User: How can a minibinder grip a site that mixes exposed strand backbone, charged side chains and small hydrophobic patches? The target is a small CPxCG-related zinc finger protein from Natrialbaceae.

Target: MKVGQHEVQEQHYTVLECPACETERKAYHLGTASDGRVGWVCGVCTAEILEDPETGELQRASEVSDSE

Starting binder: GRLRRFLIFAGPDPDDGKVYTIDASREELERLVENPEVVEDEDGNIYVRLGNHLFPIPDSNGRVVSPRKSASKYVELRNKKYPLFIKESAFLLQ

Folding the sequences together gives this model.
């Protein structure tokens, strides 16, 4: 079998203070949101996190519903 | 259906786990995860198979699995369990 020919992609990570866990965790890159913030997901609690790329400020995307 | 992004958390905990993404419709994803399998190649590398897709999955290395609360699924090979947690990302990406 050949590995890596599928549409599944491994996400790279960084270490950041997860605002939900309130401690340093590996967080996996999701990409850039439409407002320019960088998205991550905590590897432990799976909270989605927004990072301001200019300030480094981290915020939970707990109110990330598109309807809001 | 419309393509969505799903996050696949493979492995027991953040130190040994991997996260993968897949873009699929919800219906396609549900079909892919209906019967997940863990397979081993001739060199002993461990993979999860979802339909025709293979991706590496970390072995627990005999450690007690550190829960991500609870895995969405466990797939078993030779009395070892390989946890998977799958979540649709709510993130709108460019």
């Amino acid at each position: 079998m050949k590995v890596g020919q599928h549409e599944v992609q491994e996400q790279h990570y960084t270490v950041l203070e997860c605002p939900a866990c309130e401690t340093e965790r590996k967080a996996y890159h999701l990409g850039t949101a439409s407002d320019g913030r960088v998205g991550w997901v905590c590897g432990v609690c799976t909270a989605e996190i927004l990072e301001d790329p200019e300030t480094g400020e981290l915020q939970r995307a707990s109110e990330v519903s598109d309807s809001e | 259906g419309r393509l969505r992004r799903f996050l696949i958390f493979a492995g027991p905990d953040p130190d040994d786990g991997k996260v993968y993404t897949i873009d699929a419709s919800r219906e396609e994803l549900e079909r892919l995860v209906e019967n997940p399998e863990v397979v081993e190649d001739e060199d002993g590398n461990i993979y999860v198979r979802l339909g025709n897709h293979l991706f590496p999955i970390p072995d627990s290395n005999g450690r007690v699995v550190s829960p991500r609360k609870s895995a969405s699924k466990y797939v078993e090979l030779r009395n070892k369990k390989y946890p998977l947690f799958i979540k649709e990302s709510a993130f709108l990406l460019q």

Advisor: It has to match hydrogen-bonding partners while covering the nonpolar surface. All structures and binding effects here are computed, and none has been tested experimentally.

User: Does K18G/Y20W give this binder better affinity?

Advisor: No, predicted affinity is about equal, so the baseline stays. In the binder's second strand, Gly18 gives up lysine's salt bridge to target Glu10, and Trp20 meets target Gln11 instead of Val8, Gln9 and Glu10. The binder shifts, and new contacts, including Val19 against target Val41, may compensate.

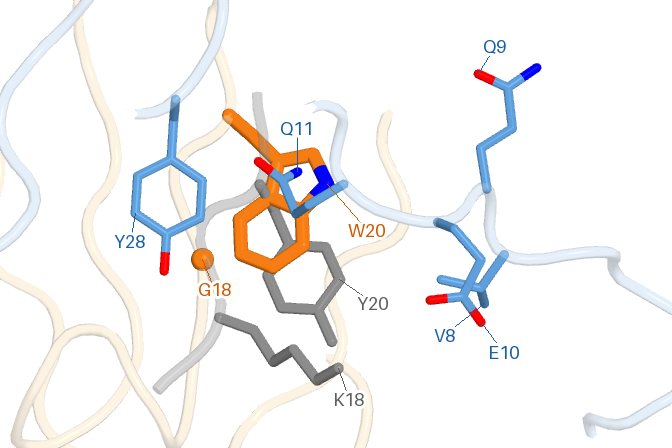
K18G/Y20W near target Val8, Gln9, Glu10, Gln11 and Tyr28, with old side chains gray, new ones orange and target residues blue. Each close-up shows one of several predicted models, with close polar atoms joined by dashes; the discussion ignores those that don't recur across predictions.

User: Does F85I favour binding or disfavour it?

Advisor: Neither, the model suggests, and it is not kept. Both side chains rest against target Thr46, so this strand position seems not to need an aromatic ring.

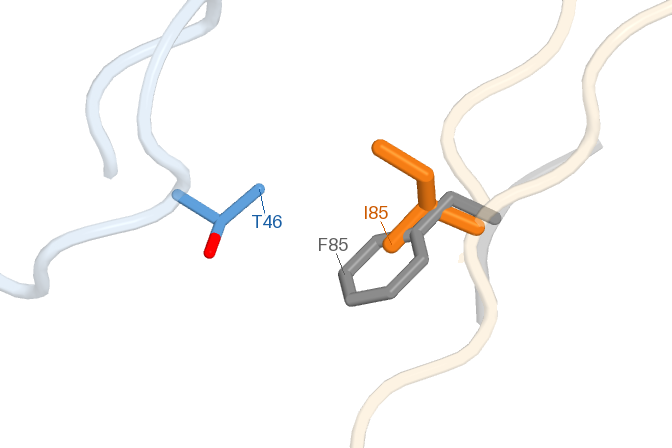
F85I beside target Thr46.

User: How would you rate L92P?

Advisor: Most likely neutral for predicted binding, leaving the baseline unchanged. The binder's loop residue Leu92 only grazes target Asp66, so little is lost when proline makes no lasting contact.

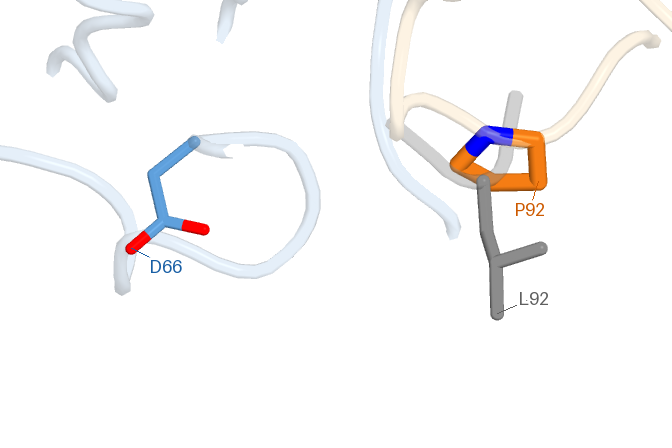
L92P near target Asp66.

User: What is the net effect of G17P?

Advisor: A predicted gain in binding, and this becomes the baseline. Pro17 retains glycine's backbone hydrogen bond to target Tyr28 and adds contact with target Gly43. Binder Asp16 gains a salt bridge to target Lys26, although Pro14 and Asp15 lose contacts. Proline may stiffen this loop in a useful shape.

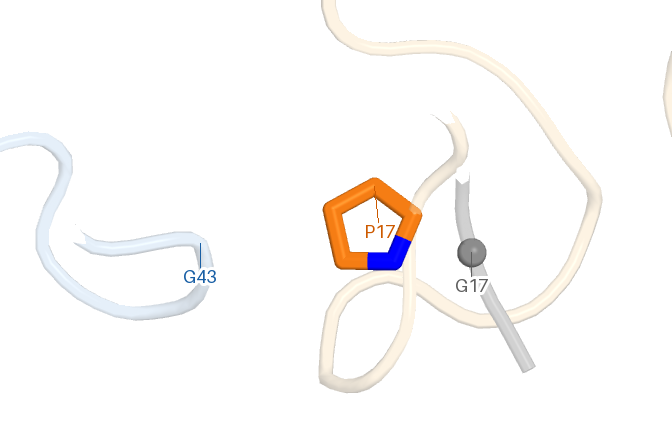
G17P beside target Gly43.

User: Does D16M/N52Q improve affinity over that baseline?

Advisor: No, predicted affinity is far poorer, and the variant is dropped. Uncharged Met16 cannot form the salt bridge to target Lys26. In another loop, Gln52 loses asparagine's backbone pairing with target His6, which binder Leu54 also releases. Either replacement could be responsible.

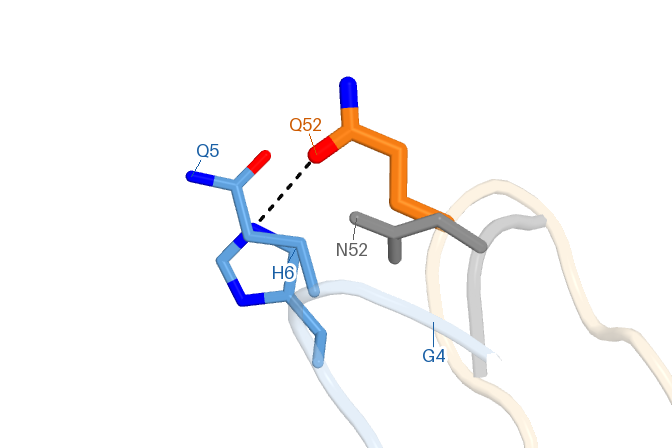
N52Q near target Gly4, Gln5 and His6.

User: Is V19W favourable or unfavourable?

Advisor: Strongly unfavourable in the prediction, so valine stays. Binder Val19 pairs its backbone with target Gln11 and lies against target Tyr28. With tryptophan, no reliable binding arrangement emerges. A compact, branched side chain probably suits both the strand and the available space.

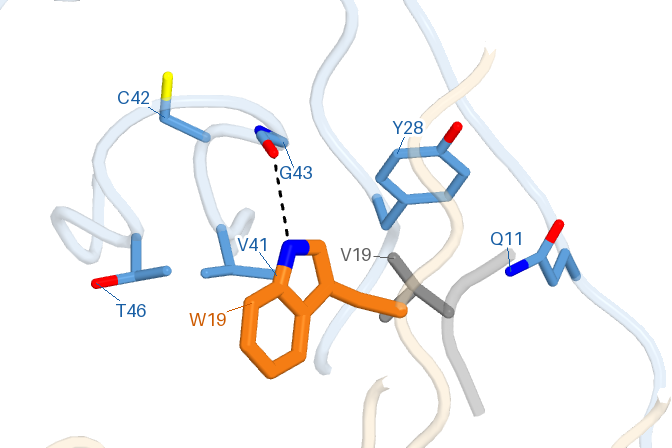
V19W amid target Gln11, Tyr28, Val41, Cys42, Gly43 and Thr46.

User: How does F55Y/S89R rate?

Advisor: Most likely very harmful to modelled binding, so it is discarded. In the baseline, strand residue Phe55 touches target Val8 and loop residue Ser89 hydrogen-bonds to target Glu48. The variant cannot be placed with confidence, so the added hydroxyl and the long, charged arginine cannot be judged separately.

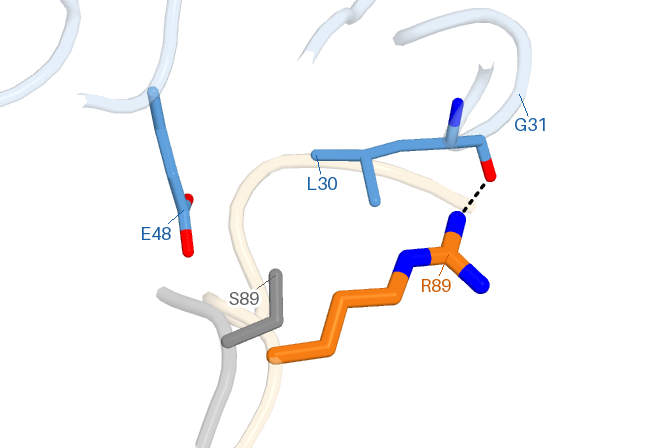
S89R near target Leu30, Gly31 and Glu48.

User: What does Y20N/N52Q do to binding overall?

Advisor: It brings a large predicted loss and is rejected. Binder Tyr20 spans target Val8 through Glu10, a surface asparagine is probably too small to cover, while Asn52 pairs with target His6. The variant's placement is uncertain, and the cause may lie at either position.

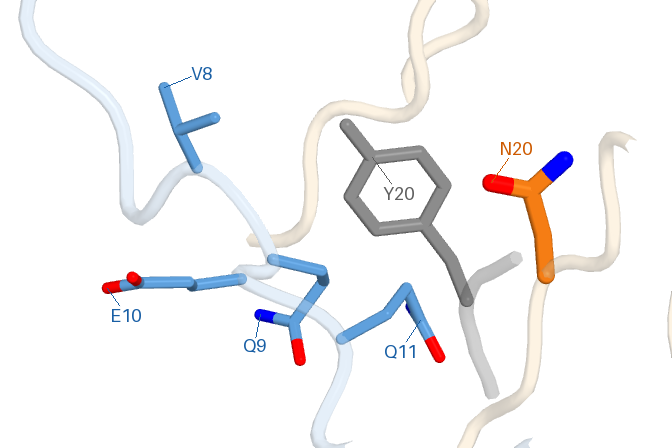
Y20N beside target Val8, Gln9, Glu10 and Gln11.

User: Does F9Y/P17I raise affinity?

Advisor: No, computed affinity is much poorer, and the baseline stands. In the first strand, Tyr9 loses phenylalanine's contacts with target Val41 and Thr46, perhaps because its hydroxyl suits that patch poorly. Ile17 makes a backbone bond to target Gly43 in place of Tyr28. The binder also shifts, and Val19 loses its pairing with target Gln11, so blame is hard to assign.

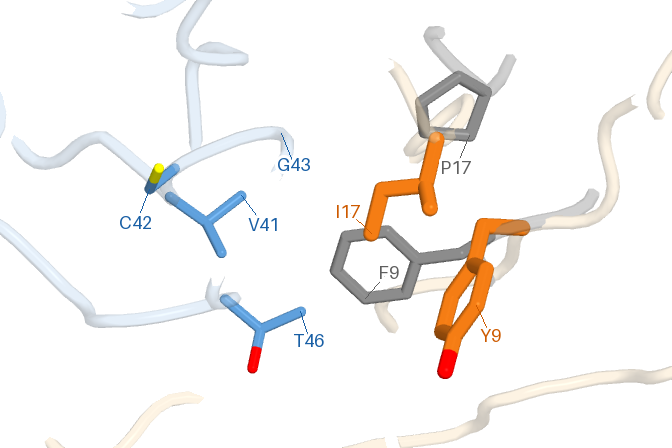
F9Y/P17I near target Val41, Cys42, Gly43 and Thr46.

User: Does D15L/P56Y help binding or hinder it?

Advisor: It is predicted to hinder it and is set aside. Loop residue Leu15 contacts target Val44 more fully than aspartate does, but strand residue Tyr56 loses proline's contact with target Glu7 and only brushes Val8. The binder moves, and Asn52 and Leu54 lose their backbone bonds to target His6, which may outweigh the added hydrophobic contact.

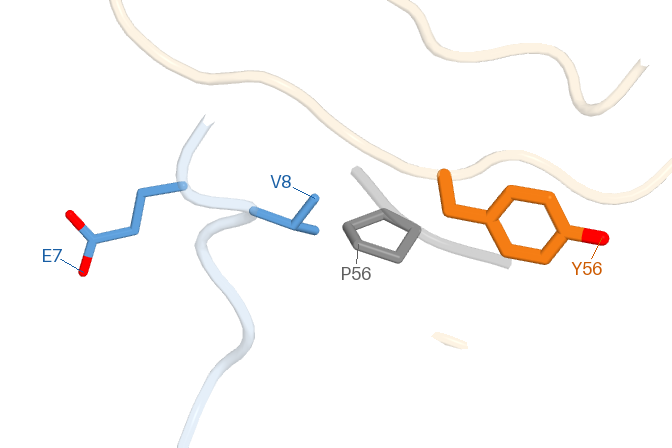
P56Y near target Glu7 and Val8.

User: What rating does H53T get?

Advisor: Probably harmful to predicted binding, so histidine stays. Its ring lies against target Val8, which the shorter threonine scarcely reaches. Binder Thr21 gains backbone pairing with target Gln9, but Asn52 and Leu54 lose theirs with His6, suggesting that the ring helps seat this strand.

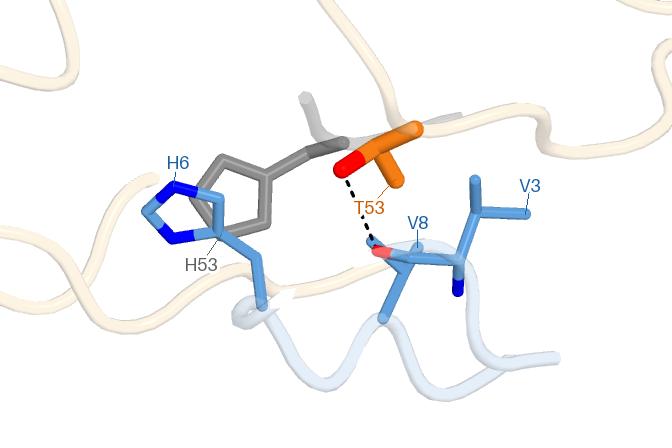
H53T near target Val3, His6 and Val8.

User: What is the net result of D16F?

Advisor: A large loss in predicted binding, so it is not adopted. Phe16 leans against target Lys26 without aspartate's salt bridge. Binder Asn52, Leu54 and Pro56 also lose contacts, which the local change does not readily explain. Aspartate may matter for the loop's shape as well as its charge.

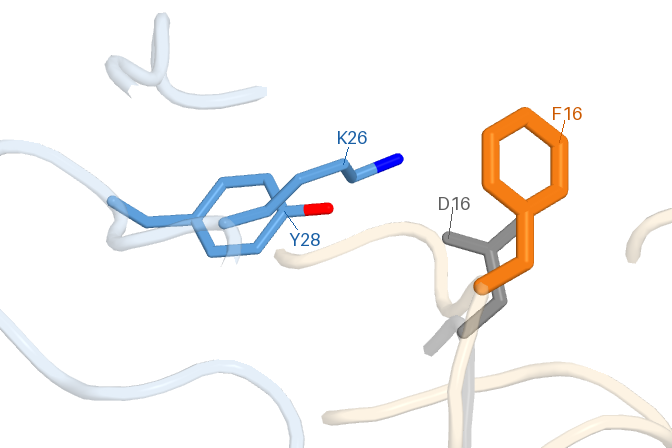
D16F near target Lys26 and Tyr28.

User: Is affinity better with V19S?

Advisor: No, it is predicted to be far poorer, and valine is retained. As with tryptophan, the model finds no dependable placement. Serine is small and polar, so the position seems to need valine's size and hydrophobicity beside target Tyr28.

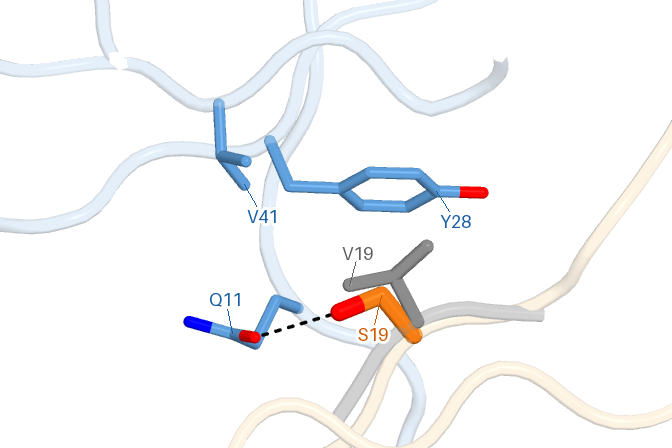
V19S near target Gln11, Tyr28 and Val41.

User: Does A90L work for binding or against it?

Advisor: Strongly for it, by prediction, making this the baseline. Leu90 preserves alanine's backbone hydrogen bond to target Glu48 and adds side-chain contact with Glu48 and the target's helical Ala61 and Ser62. Binder Leu7 now reaches Glu48 too. The larger side chain plausibly fills space that alanine leaves open.

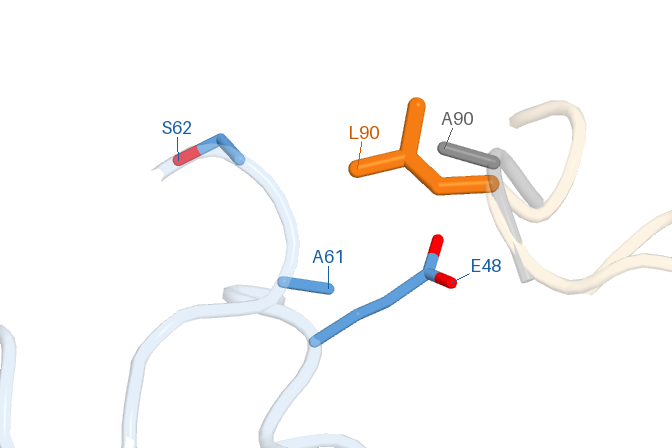
A90L beside target Glu48, Ala61 and Ser62.

User: How would you judge S89V?

Advisor: Most likely very harmful to computed binding here, so it is not carried forward. Val89 trades serine's hydrogen bond to target Glu48 for contact with target Leu30. Binder Leu7, Phe9 and Pro17 also lose contacts while others form, so the cost may lie in this wider rearrangement.

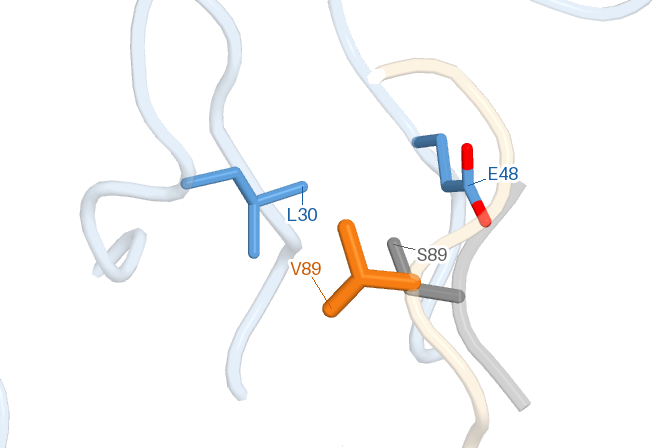
S89V between target Leu30 and Glu48.

User: What does L7I/K18R amount to?

Advisor: A net gain in predicted binding, and both replacements enter the baseline. In the first strand, Ile7 keeps leucine's contacts with target Val41 and Glu48 and adds Leu30. Arg18 still lies along target Glu10, but without lysine's salt bridge. Fuller hydrophobic packing could explain the gain, though neither replacement appears alone.

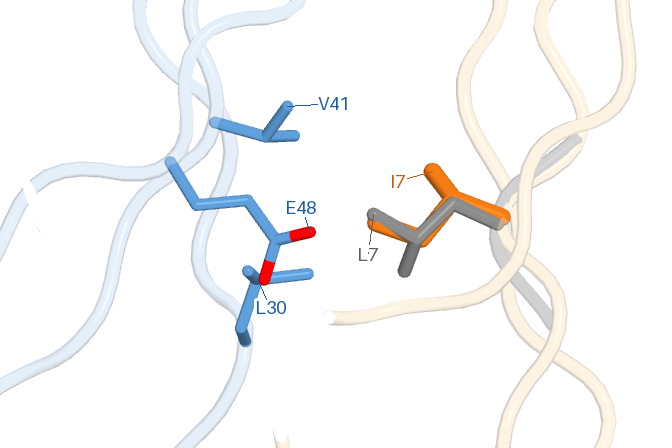
L7I against target Leu30, Val41 and Glu48.

User: Does N79G/S89V give better affinity than this baseline?

Advisor: Yes, predicted affinity is better, and both are kept. Binder loop position 79 makes no lasting target contact as either residue. Val89 again exchanges the bond to target Glu48 for contact with Leu30, while binder Thr21, Tyr47 and Asn52 gain contacts and Pro17, Leu90 and Phe91 lose some. The contacts do not explain the reversal from S89V alone. Gly79, the intervening L7I/K18R, or both may change how valine fits.

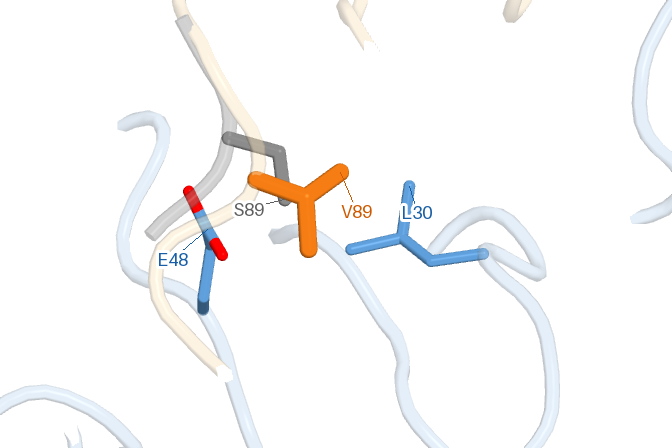
S89V near target Leu30 and Glu48.

User: Does D16I favour binding or disfavour it?

Advisor: The prediction disfavours it heavily, so aspartate stays. The isoleucine variant has no trustworthy placement. In this baseline, Asp16 only skims target Lys26, so a lost salt bridge cannot be the whole explanation. The loop itself may tolerate bulky hydrophobic residues poorly here.

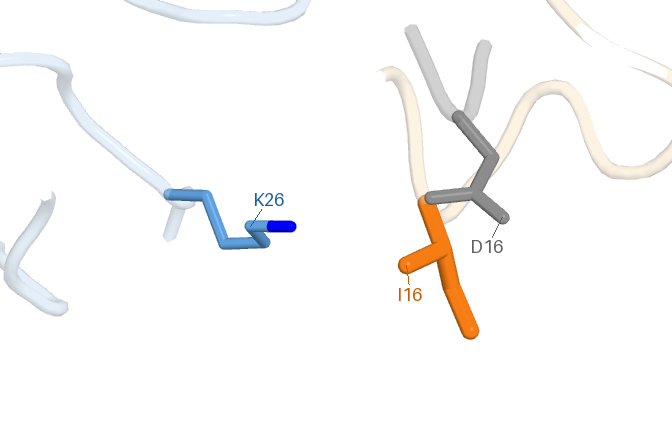
D16I near target Lys26.

User: Which design is best overall?

Advisor: The one carrying L7I/G17P/K18R/N79G/S89V/A90L. It is predicted to bind far better than the starting binder, with a confidently modelled interface.

Final binder: GRLRRFIIFAGPDPDDPRVYTIDASREELERLVENPEVVEDEDGNIYVRLGNHLFPIPDSNGRVVSPRKSASKYVELRGKKYPLFIKEVLFLLQ

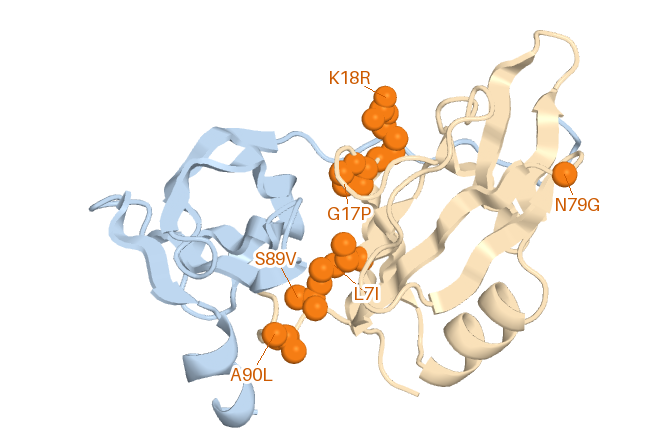
The final complex, with the target pale blue, the binder pale orange and side chains that differ from the start as orange spheres.

User: What does this target want from a binder?

Advisor: The predictions favour backbone pairing supported by well-fitted side chains. Binder Asn52 and Leu54 pair with target His6, and Leu54 also with Val8, which the rings of Tyr20, His53 and Phe55 cover. Val19 pairs with target Gln11, and its position seems to need a compact hydrophobic residue against Tyr28.

On the target's Leu30, Val41 and Thr46 surface, the favoured design presents hydrophobic Ile7, Phe9 and Phe91. Its loops benefit from proline at 17 against target Gly43 and leucine at 90 against target Glu48. Valine at 89 depends on its context, while binder positions 85 and 92 show some tolerance.

The predictions argue against bulky hydrophobic replacements for binder Asp16, very large or small polar residues at 19, threonine at 53, and changes that loosen the pairing with target His6.